# Design review: a nanobody against a phosphopantetheine-binding protein

The starting design is a 121-residue nanobody that meets its target, a phosphopantetheine-binding protein, with all three CDR loops and part of its framework. All structures and binding outcomes here are computed, not measured.

Target sequence: MTADRVRAIWCREFQRDDISVDDDFFALGGQSLVMVRIQGAYIEELGVEVPMDQMFLNPTVASISAYIESQAATTAP

Starting design: EVQLVESGGGLVQPGGSLRLSCAASGRNFSLYPVGWFRQAPGKGRELVASIFPGDGDTYYPDSVEGRFTISRDNAKRMVYLQMNSLRAEDTAVYYCAARAPSRGRSTPPYWGQGTQVTVSS

Computed backbone of the complex, before any changes:
């Protein structure tokens, strides 16, 4: 599932294993460097370029996963 | 509940400068990430600056990096966007947006009403 893959990316980049799909990037203490690394992981691992405005607007694992799924349905890697 | 009010927009010549202000109401302002977005006619909204809670780290897309600076004053509950070396393509309505931390699949941001910036000779 996309959300499981996104959660795994966040766990790696935040260096924690306790992130849930409902956790908010900013409440976890996310910073611009972490956001950029996560964006790069979305491209490299999921094949989706997620714009930074969408990362700001969709700050939970669940919400950004829904965005990514909508983009994958229209744009194949 | 947070309310946001932008100000400082106006008409400016190319190469000029403007400083936008975003006044916020509400508790725990220092915990809110804040972004400035702009929307030109017929275009989608574009993030032009964001400032993170905590260490106050900032982000800018390439189109404005080096020209725009976001800052915040938590004591006054203000976020500022300093815009230098303005170009015609910077013409847009500028919005500030803030996000309270939340849980779930969708979290609506708090938006201001917008302030018009027009760069024209």
């Amino acid at each position: 599932m996309t959300a499981d893959r996104v959660r795994a990316i966040w766990c790696r980049e935040f260096q924690r294993d306790d992130i849930s799909v409902d956790d908010d990037f900013f409440a976890l203490g996310g910073q611009s460097l972490v956001m950029v690394r996560i964006q790069g992981a979305y491209i490299e691992e999921l094949g989706v370029e997620v714009p930074m405005d969408q990362m700001f607007l969709n700050p939970t694992v669940a919400s950004i996963s829904a965005y990514i799924e909508s983009q994958a349905a229209t744009t194949a890697p | 509940e947070v309310q946001l009010v932008e100000s400082g927009g106006g008409l400016v010549q190319p190469g000029g400068s403007l400083r936008l202000s975003c006044a916020a109401s509400g508790r725990n302002f220092s915990l809110y990430p804040v972004g400035w977005f702009r929307q030109a006619p017929g275009k989608g909204r574009e993030l032009v600056a964001s400032i993170f809670p905590g260490d106050g780290d900032t982000y800018y897309p390439d189109s404005v990096e080096g020209r725009f600076t976001i800052s915040r004053d938590n004591a006054k509950r203000m976020v500022y966007l300093q815009m230098n070396s303005l170009r015609a393509e910077d013409t847009a309505v500028y919005y500030c947006a803030a996000r309270a931390p939340s849980r779930g699949r969708s979290t609506p941001p708090y938006w201001g009403q917008g302030t018009q910036v027009t760069v024209s000779s």

Numbering is sequential along each chain, and residues belong to the binder unless marked as the target's.

In CDR2, F52 lies against target F25, F26, G30, Q31, S32 and M35. D55 and D57 hydrogen-bond to target Q31 and S32 respectively, while Y59 rests on target M52. P33 in CDR1 meets target F26, and framework residues F37, L47 and W111 together cover target M52, D53, F56 and L57. In CDR3, R99 hydrogen-bonds to the backbone of target F56, R103 forms a salt bridge with target D23, and the G104 backbone bonds to target T60. This design serves as the first lead.

## G35D/D57S/Y59F/T107L

The predicted interface for G35D/D57S/Y59F/T107L is worse than that of the starting design. Originally, D57 hydrogen-bonds to target S32 and Y59 contacts target M52, while G35 and T107 graze target F56 and L57 respectively. The mutant cannot be placed reliably. Shortening the aspartate or putting a charge beside target F56 could be costly, but neither edit is isolated.

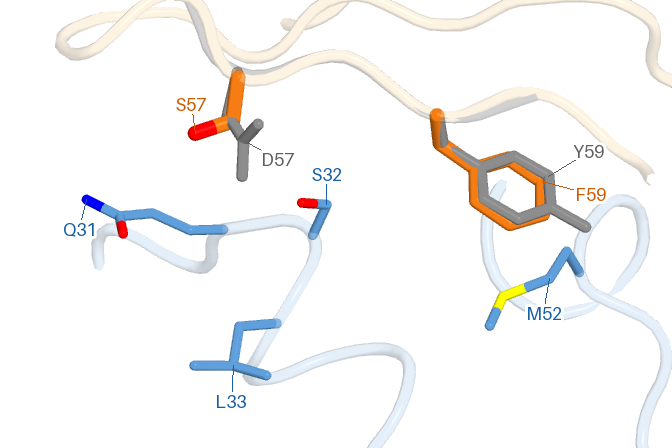
D57S and Y59F are overlaid on the earlier pose near target Q31, S32 and M52, with old side chains gray, new ones orange and target residues blue. Here and below, any dashes link polar atoms that lie close in one sampled model; only those that persist from model to model count as bonds in the text.

## R103H

R103H, placed in the current lead, leaves predicted binding about where it was and is not adopted. The salt bridge to target D23 disappears, and histidine finds no lasting contact. The bridge therefore seems to contribute little, as is common when water competes for both charges.

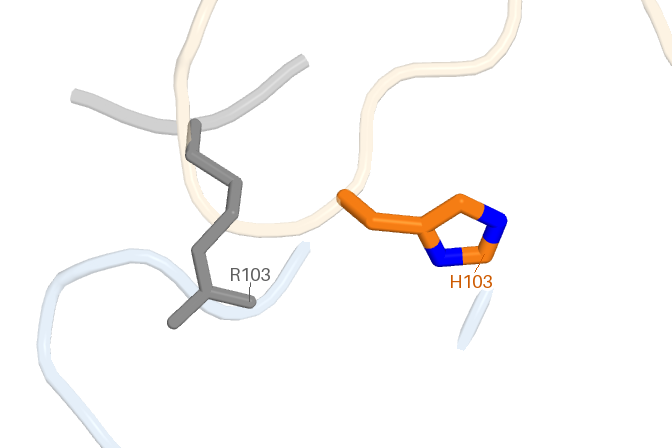
R103H is shown with the old binder overlaid on the new pose and no target residue near enough to draw.

## P33R/R99I/G104R/T107G

With P33R/R99I/G104R/T107G, predicted binding worsens. No dependable pose emerges, so only the old contacts offer clues. Arginine brings a charge where P33 meets target F26, isoleucine cannot reproduce the R99 side chain's hydrogen bonding, and replacing G104 may disturb its bond to target T60. Any of these could contribute.

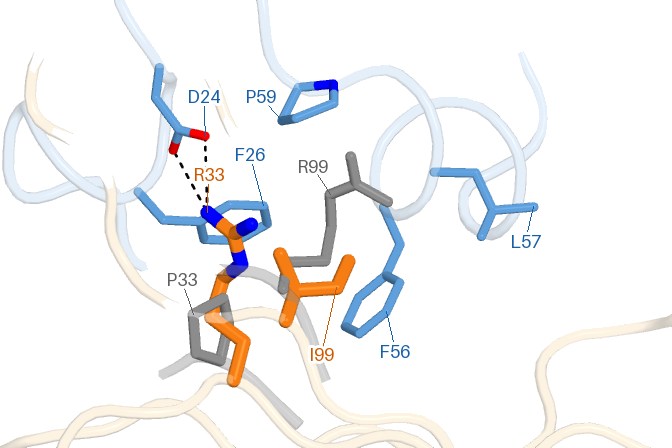
P33R and R99I appear with target D24, F26, F56, L57 and P59.

## A100P/S102G/R103S

The modelled interface for A100P/S102G/R103S is about equal to that of the current lead, which stays. Position 100 makes no stable contact in either form, and position 102 only skims the target. The salt bridge to target D23 is lost again, along with the contact between F52 and target F25, suggesting that both are dispensable.

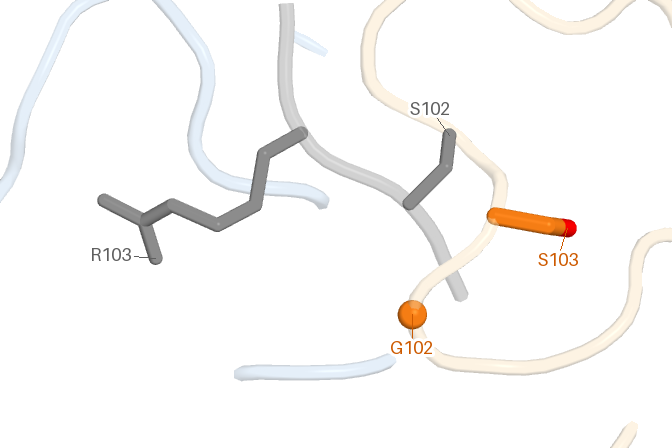
S102G and R103S are shown with the old binder overlaid on the new pose and no target residue within drawing range.

## P33Y

Introducing P33Y leaves expected binding roughly unchanged, so proline remains. Tyrosine keeps the contact with target F26 and also reaches target F56. The pose shifts, however: D55 and D57 gain contacts with target S32 and A97 meets target F56, while F52 loses target F25 and F26. The gains and losses may simply cancel.

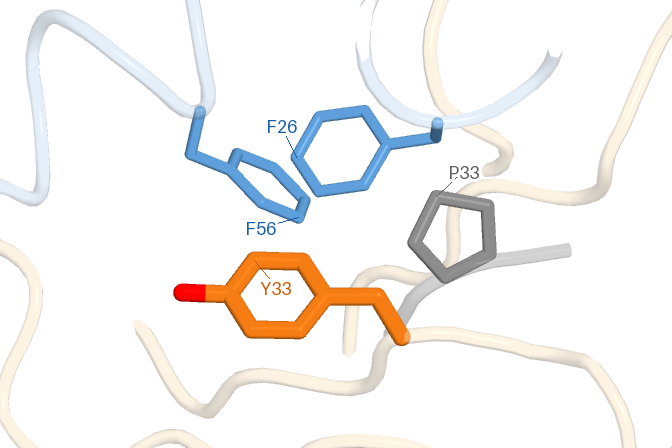
P33Y is drawn beside target F26 and F56.

## P33R/G104T/R105T

For P33R/G104T/R105T, computed binding declines. In the current lead, P33 contacts target F26, G104 bonds to target T60 and R105 brushes target T60 and S63; the mutant's placement is uncertain. Both mutants containing P33R fare poorly, consistent with charge being unwelcome beside an aromatic ring, but both also replace G104.

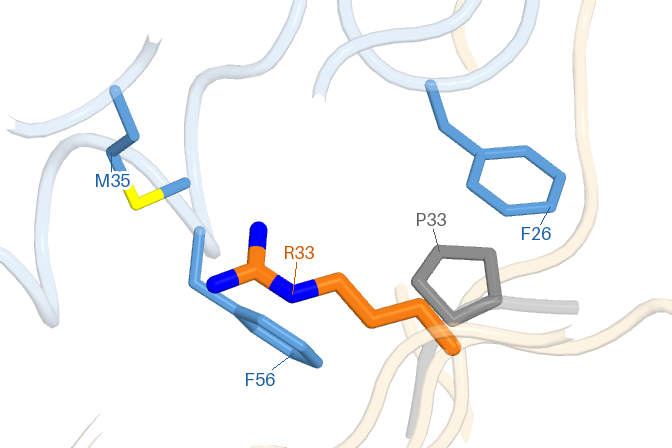
P33R appears with target F26, M35 and F56.

## G35L/D55G/R103M

G35L/D55G/R103M gives a better predicted interface than the current lead, and all three edits carry forward. L35 rests against target F56, which glycine scarcely reaches. S50 and F52 also gain contact with that ring as F37 loses it. G55 gives up the hydrogen bond to target Q31, and M103 trades the salt bridge for a faint touch on target D22. Better burial of target F56 is a plausible explanation, though this mutant cannot apportion credit.

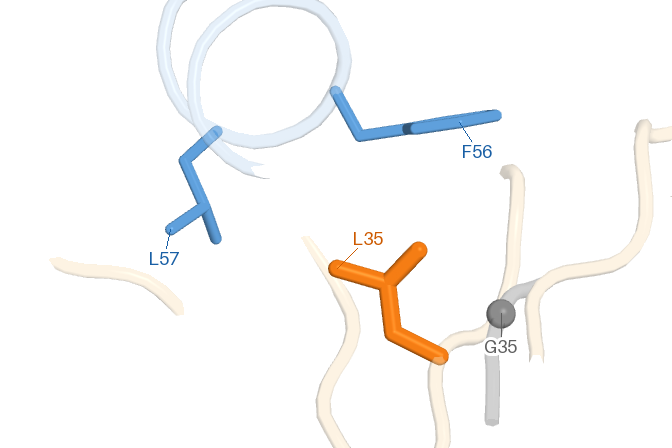
G35L is shown next to target F56 and L57.

## L31F/P33K/D57Y/Y59R

L31F/P33K/D57Y/Y59R shifts predicted binding very unfavorably. The edits put charges where P33 contacts target F26 and F56 and where Y59 contacts target M52. They also replace the hydrogen-bonding partner of target S32 with a bulky ring. Without a trustworthy pose, these remain possible causes only.

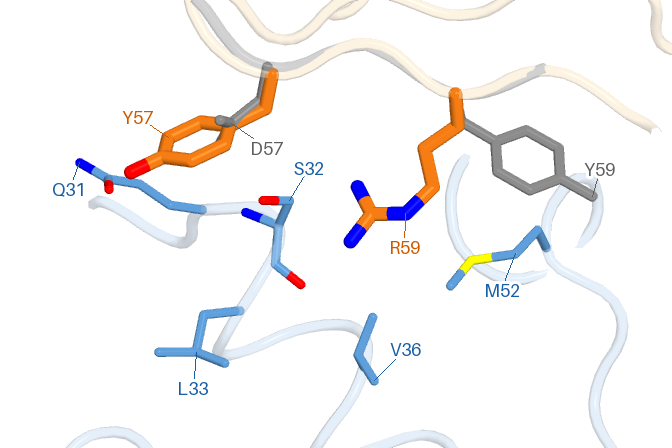
D57Y and Y59R are overlaid on the earlier pose near target Q31, S32, L33, V36 and M52.

## F52L

With F52L alone, expected binding worsens. In the current lead, the phenylalanine spans target F26, Q31, S32, M35 and F56, whereas the leucine mutant has no reliable placement. Hydrophobicity alone appears insufficient here, and the site probably needs the breadth and flat face of the ring.

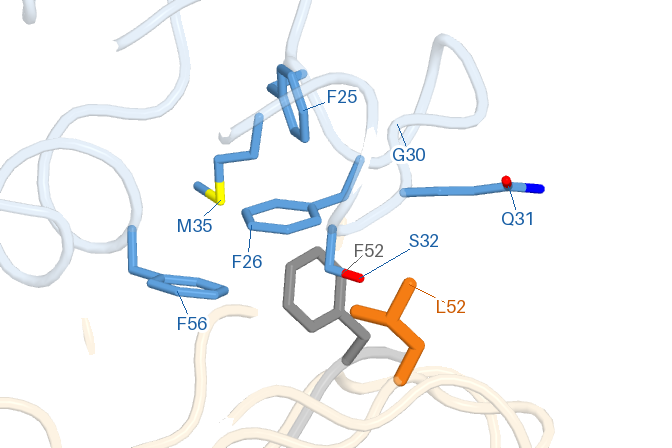
F52L is drawn among target F25, F26, G30, Q31, S32, M35 and F56.

## L31M/F52M/Y59F

The computed interface for L31M/F52M/Y59F is far worse than that of the current lead. Its pose is unresolved. Losing the broadly engaged F52 ring is the natural suspect given F52L, but changes at L31, which grazes target F26, and Y59, which sits on target M52, may add to the damage.

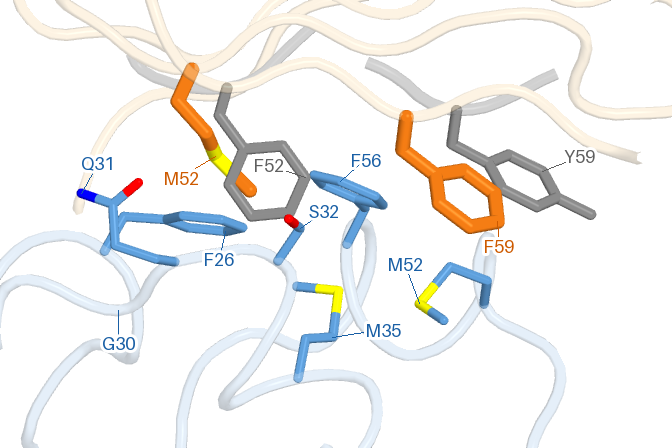
F52M and Y59F appear with target residues including F26, S32, M52 and F56.

## P33L

P33L, placed in the current lead, shifts predicted binding favorably and is kept. Like proline in this background, leucine contacts target F26 and F56. Elsewhere, L47 gains target F56, while R99 loses its hydrogen bond and packing with target L57. Leucine may fill the space by the two rings more snugly. Tyrosine reaches the same pair without benefit, although it is tested in an earlier background.

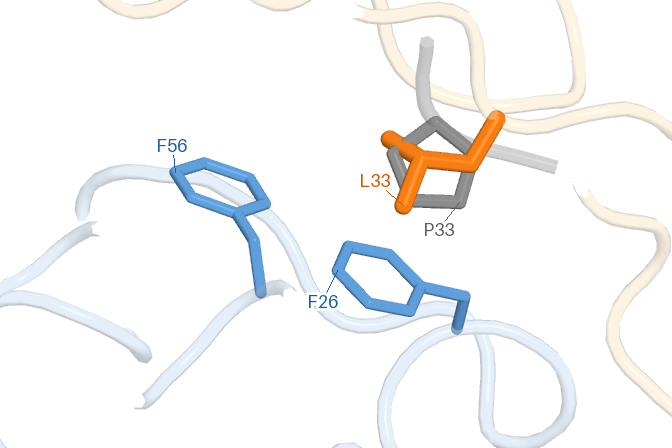
P33L is shown with target F26 and F56.

## P109I

With P109I, modelled binding improves greatly, and the edit joins the lead. Proline has no persistent target contact and isoleucine only brushes target L57, so direct contact hardly explains the size of the gain. However, M103 now settles against target D23, A27 and L28. Removing proline's backbone constraint may let CDR3 lie more closely along the target.

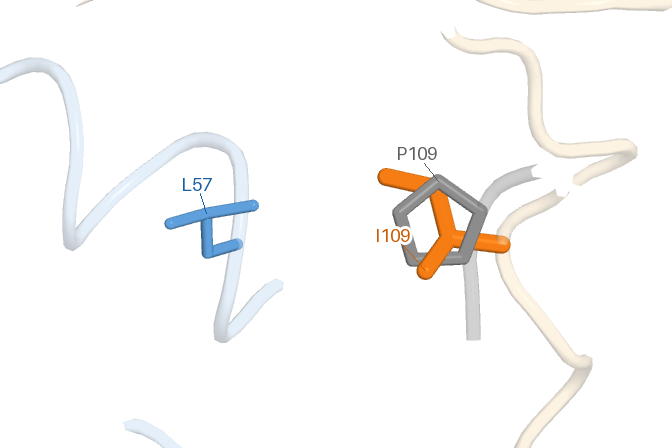
P109I is drawn with target L57.

## G55D

The predicted interface for G55D is far worse than that of the current lead, so glycine stays. The restored aspartate only grazes target Q31, without its original hydrogen bond. Packing is lost between P53 and target F26, D57 and target S32, and P101 and target D24, although S102 picks up target D24. Glycine makes no steady contact itself, so it may permit a CDR2 turn that positions its neighbors. This suggests, without proving, that D55G contributes to the earlier gain.

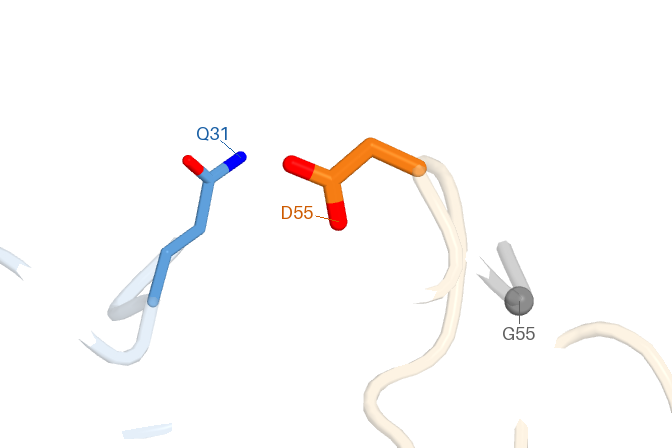
G55D appears near target Q31, with the old binder overlaid on the new pose.

## F52Q/R99N/M103K

Introducing F52Q/R99N/M103K sharply weakens predicted binding. Q52 retains target F26 and hydrogen-bonds to the backbone of target G30, but no longer covers target Q31, S32 or F56. N99 loses the salt bridge that R99 now makes with target D24, and K103 leaves methionine's patch on target D23, A27 and L28. The new hydrogen bond apparently cannot repay such widespread losses.

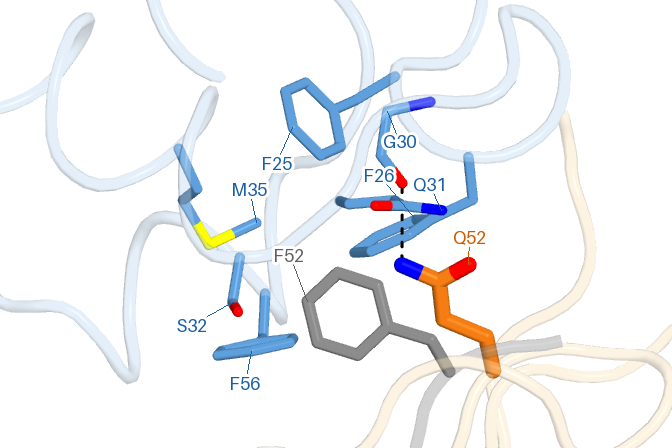
F52Q is shown with target residues including F26, G30, Q31, S32 and F56.

## S50V/S102N/G104K

For S50V/S102N/G104K, expected binding worsens. V50 preserves the contact with target F56, and position 102 remains peripheral. K104 loses glycine's backbone hydrogen bond to target D23, while P101 and M103 come away from target D24 and D23 respectively. A positive charge looks attractive beside these acidic residues, but the loop may need glycine's small size and flexibility more.

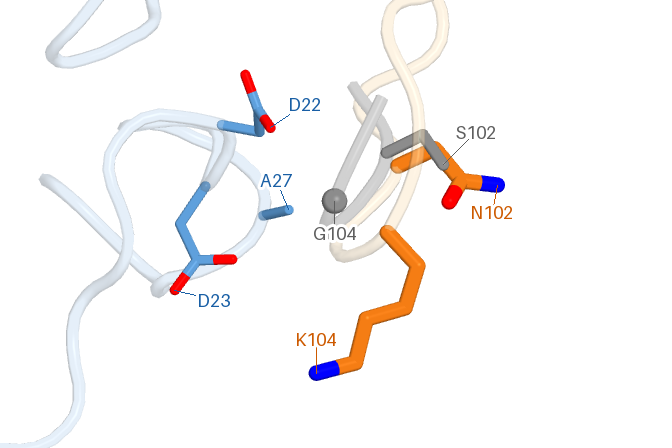
S102N and G104K appear with target D22, D23 and A27.

## P53M/T58L/P101I

P53M/T58L/P101I yields a far worse modelled interface than the current lead. M53 loses proline's contact with target F26, and I101 keeps target F26 and A27 but loses target D24. Although L58 gains a backbone hydrogen bond to target S32, the unedited F52 separates from target F26, Q31 and S32. One or both prolines may hold a useful loop shape.

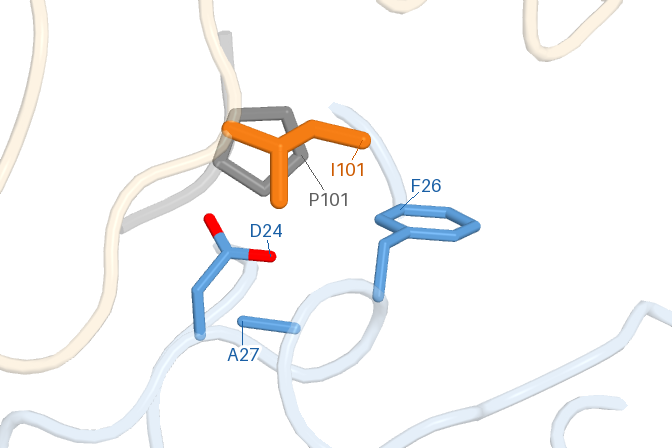
P101I is drawn beside target D24, F26 and A27.

## G56D/T58Y/A100L/S102R

G56D/T58Y/A100L/S102R shifts computed binding favorably, and all four edits are kept. Positions 56 and 100 still lack stable target contacts, and position 58 still only skims target S32. R102 replaces serine's glancing contacts with a backbone-to-backbone hydrogen bond to target D24, and R105 gains a similar bond to target D22. R99 exchanges its salt bridge for hydrogen bonds to the backbone of target F56 and L57. Better seating of CDR3 may explain the gain, but no single edit can be credited.

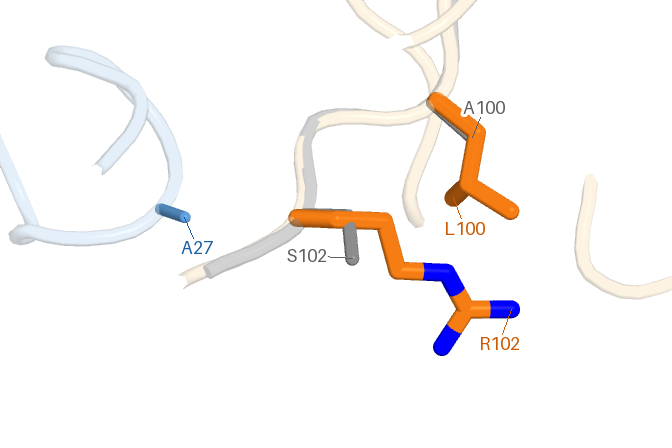
S102R and A100L are shown with target A27.

## The resulting design

The best design overall carries P33L/G35L/D55G/G56D/T58Y/A100L/S102R/R103M/P109I. Its predicted binding is far better than that of the starting design, and its interface is modelled with confidence.

Final design: EVQLVESGGGLVQPGGSLRLSCAASGRNFSLYLVLWFRQAPGKGRELVASIFPGGDDYYYPDSVEGRFTISRDNAKRMVYLQMNSLRAEDTAVYYCAARLPRMGRSTPIYWGQGTQVTVSS

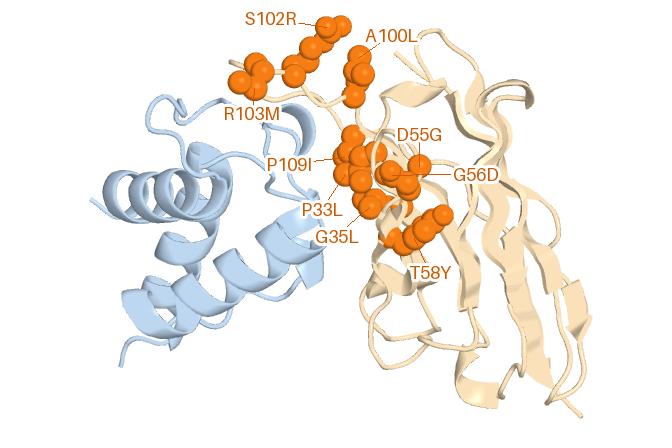
The whole complex shows the target in pale blue and the binder in pale orange, with side chains that differ from the start as orange spheres.

## What this target wants from a binder

The predictions favor close, largely nonpolar packing around target F26 and F56. Leucine at 33 and phenylalanine at 52 contact both rings, and each is supported by a single-edit comparison. L35, L47, S50 and Y59 further surround target F56, while P53 and P101 meet target F26. At the edges, the favored designs keep aspartate at 57 to hydrogen-bond with target S32, and arginine at 99, which ends up bonded to the backbone of target F56 and L57.

Along the target's acidic D22–D24 stretch, the models favor backbone hydrogen bonds from positions 102, 104 and 105, with methionine at 103 packed alongside. The salt bridges appear expendable. Loop shape seems important too, since glycine at 55 and isoleucine at 109 have large predicted effects with almost no direct contact.

The clearest things to avoid are replacing F52 with a nonaromatic residue and restoring aspartate at 55. The predictions also disfavor positive charge at 33 and replacement of P53, D57, Y59, R99, P101 or G104, although those warnings rest only on mutants with several edits.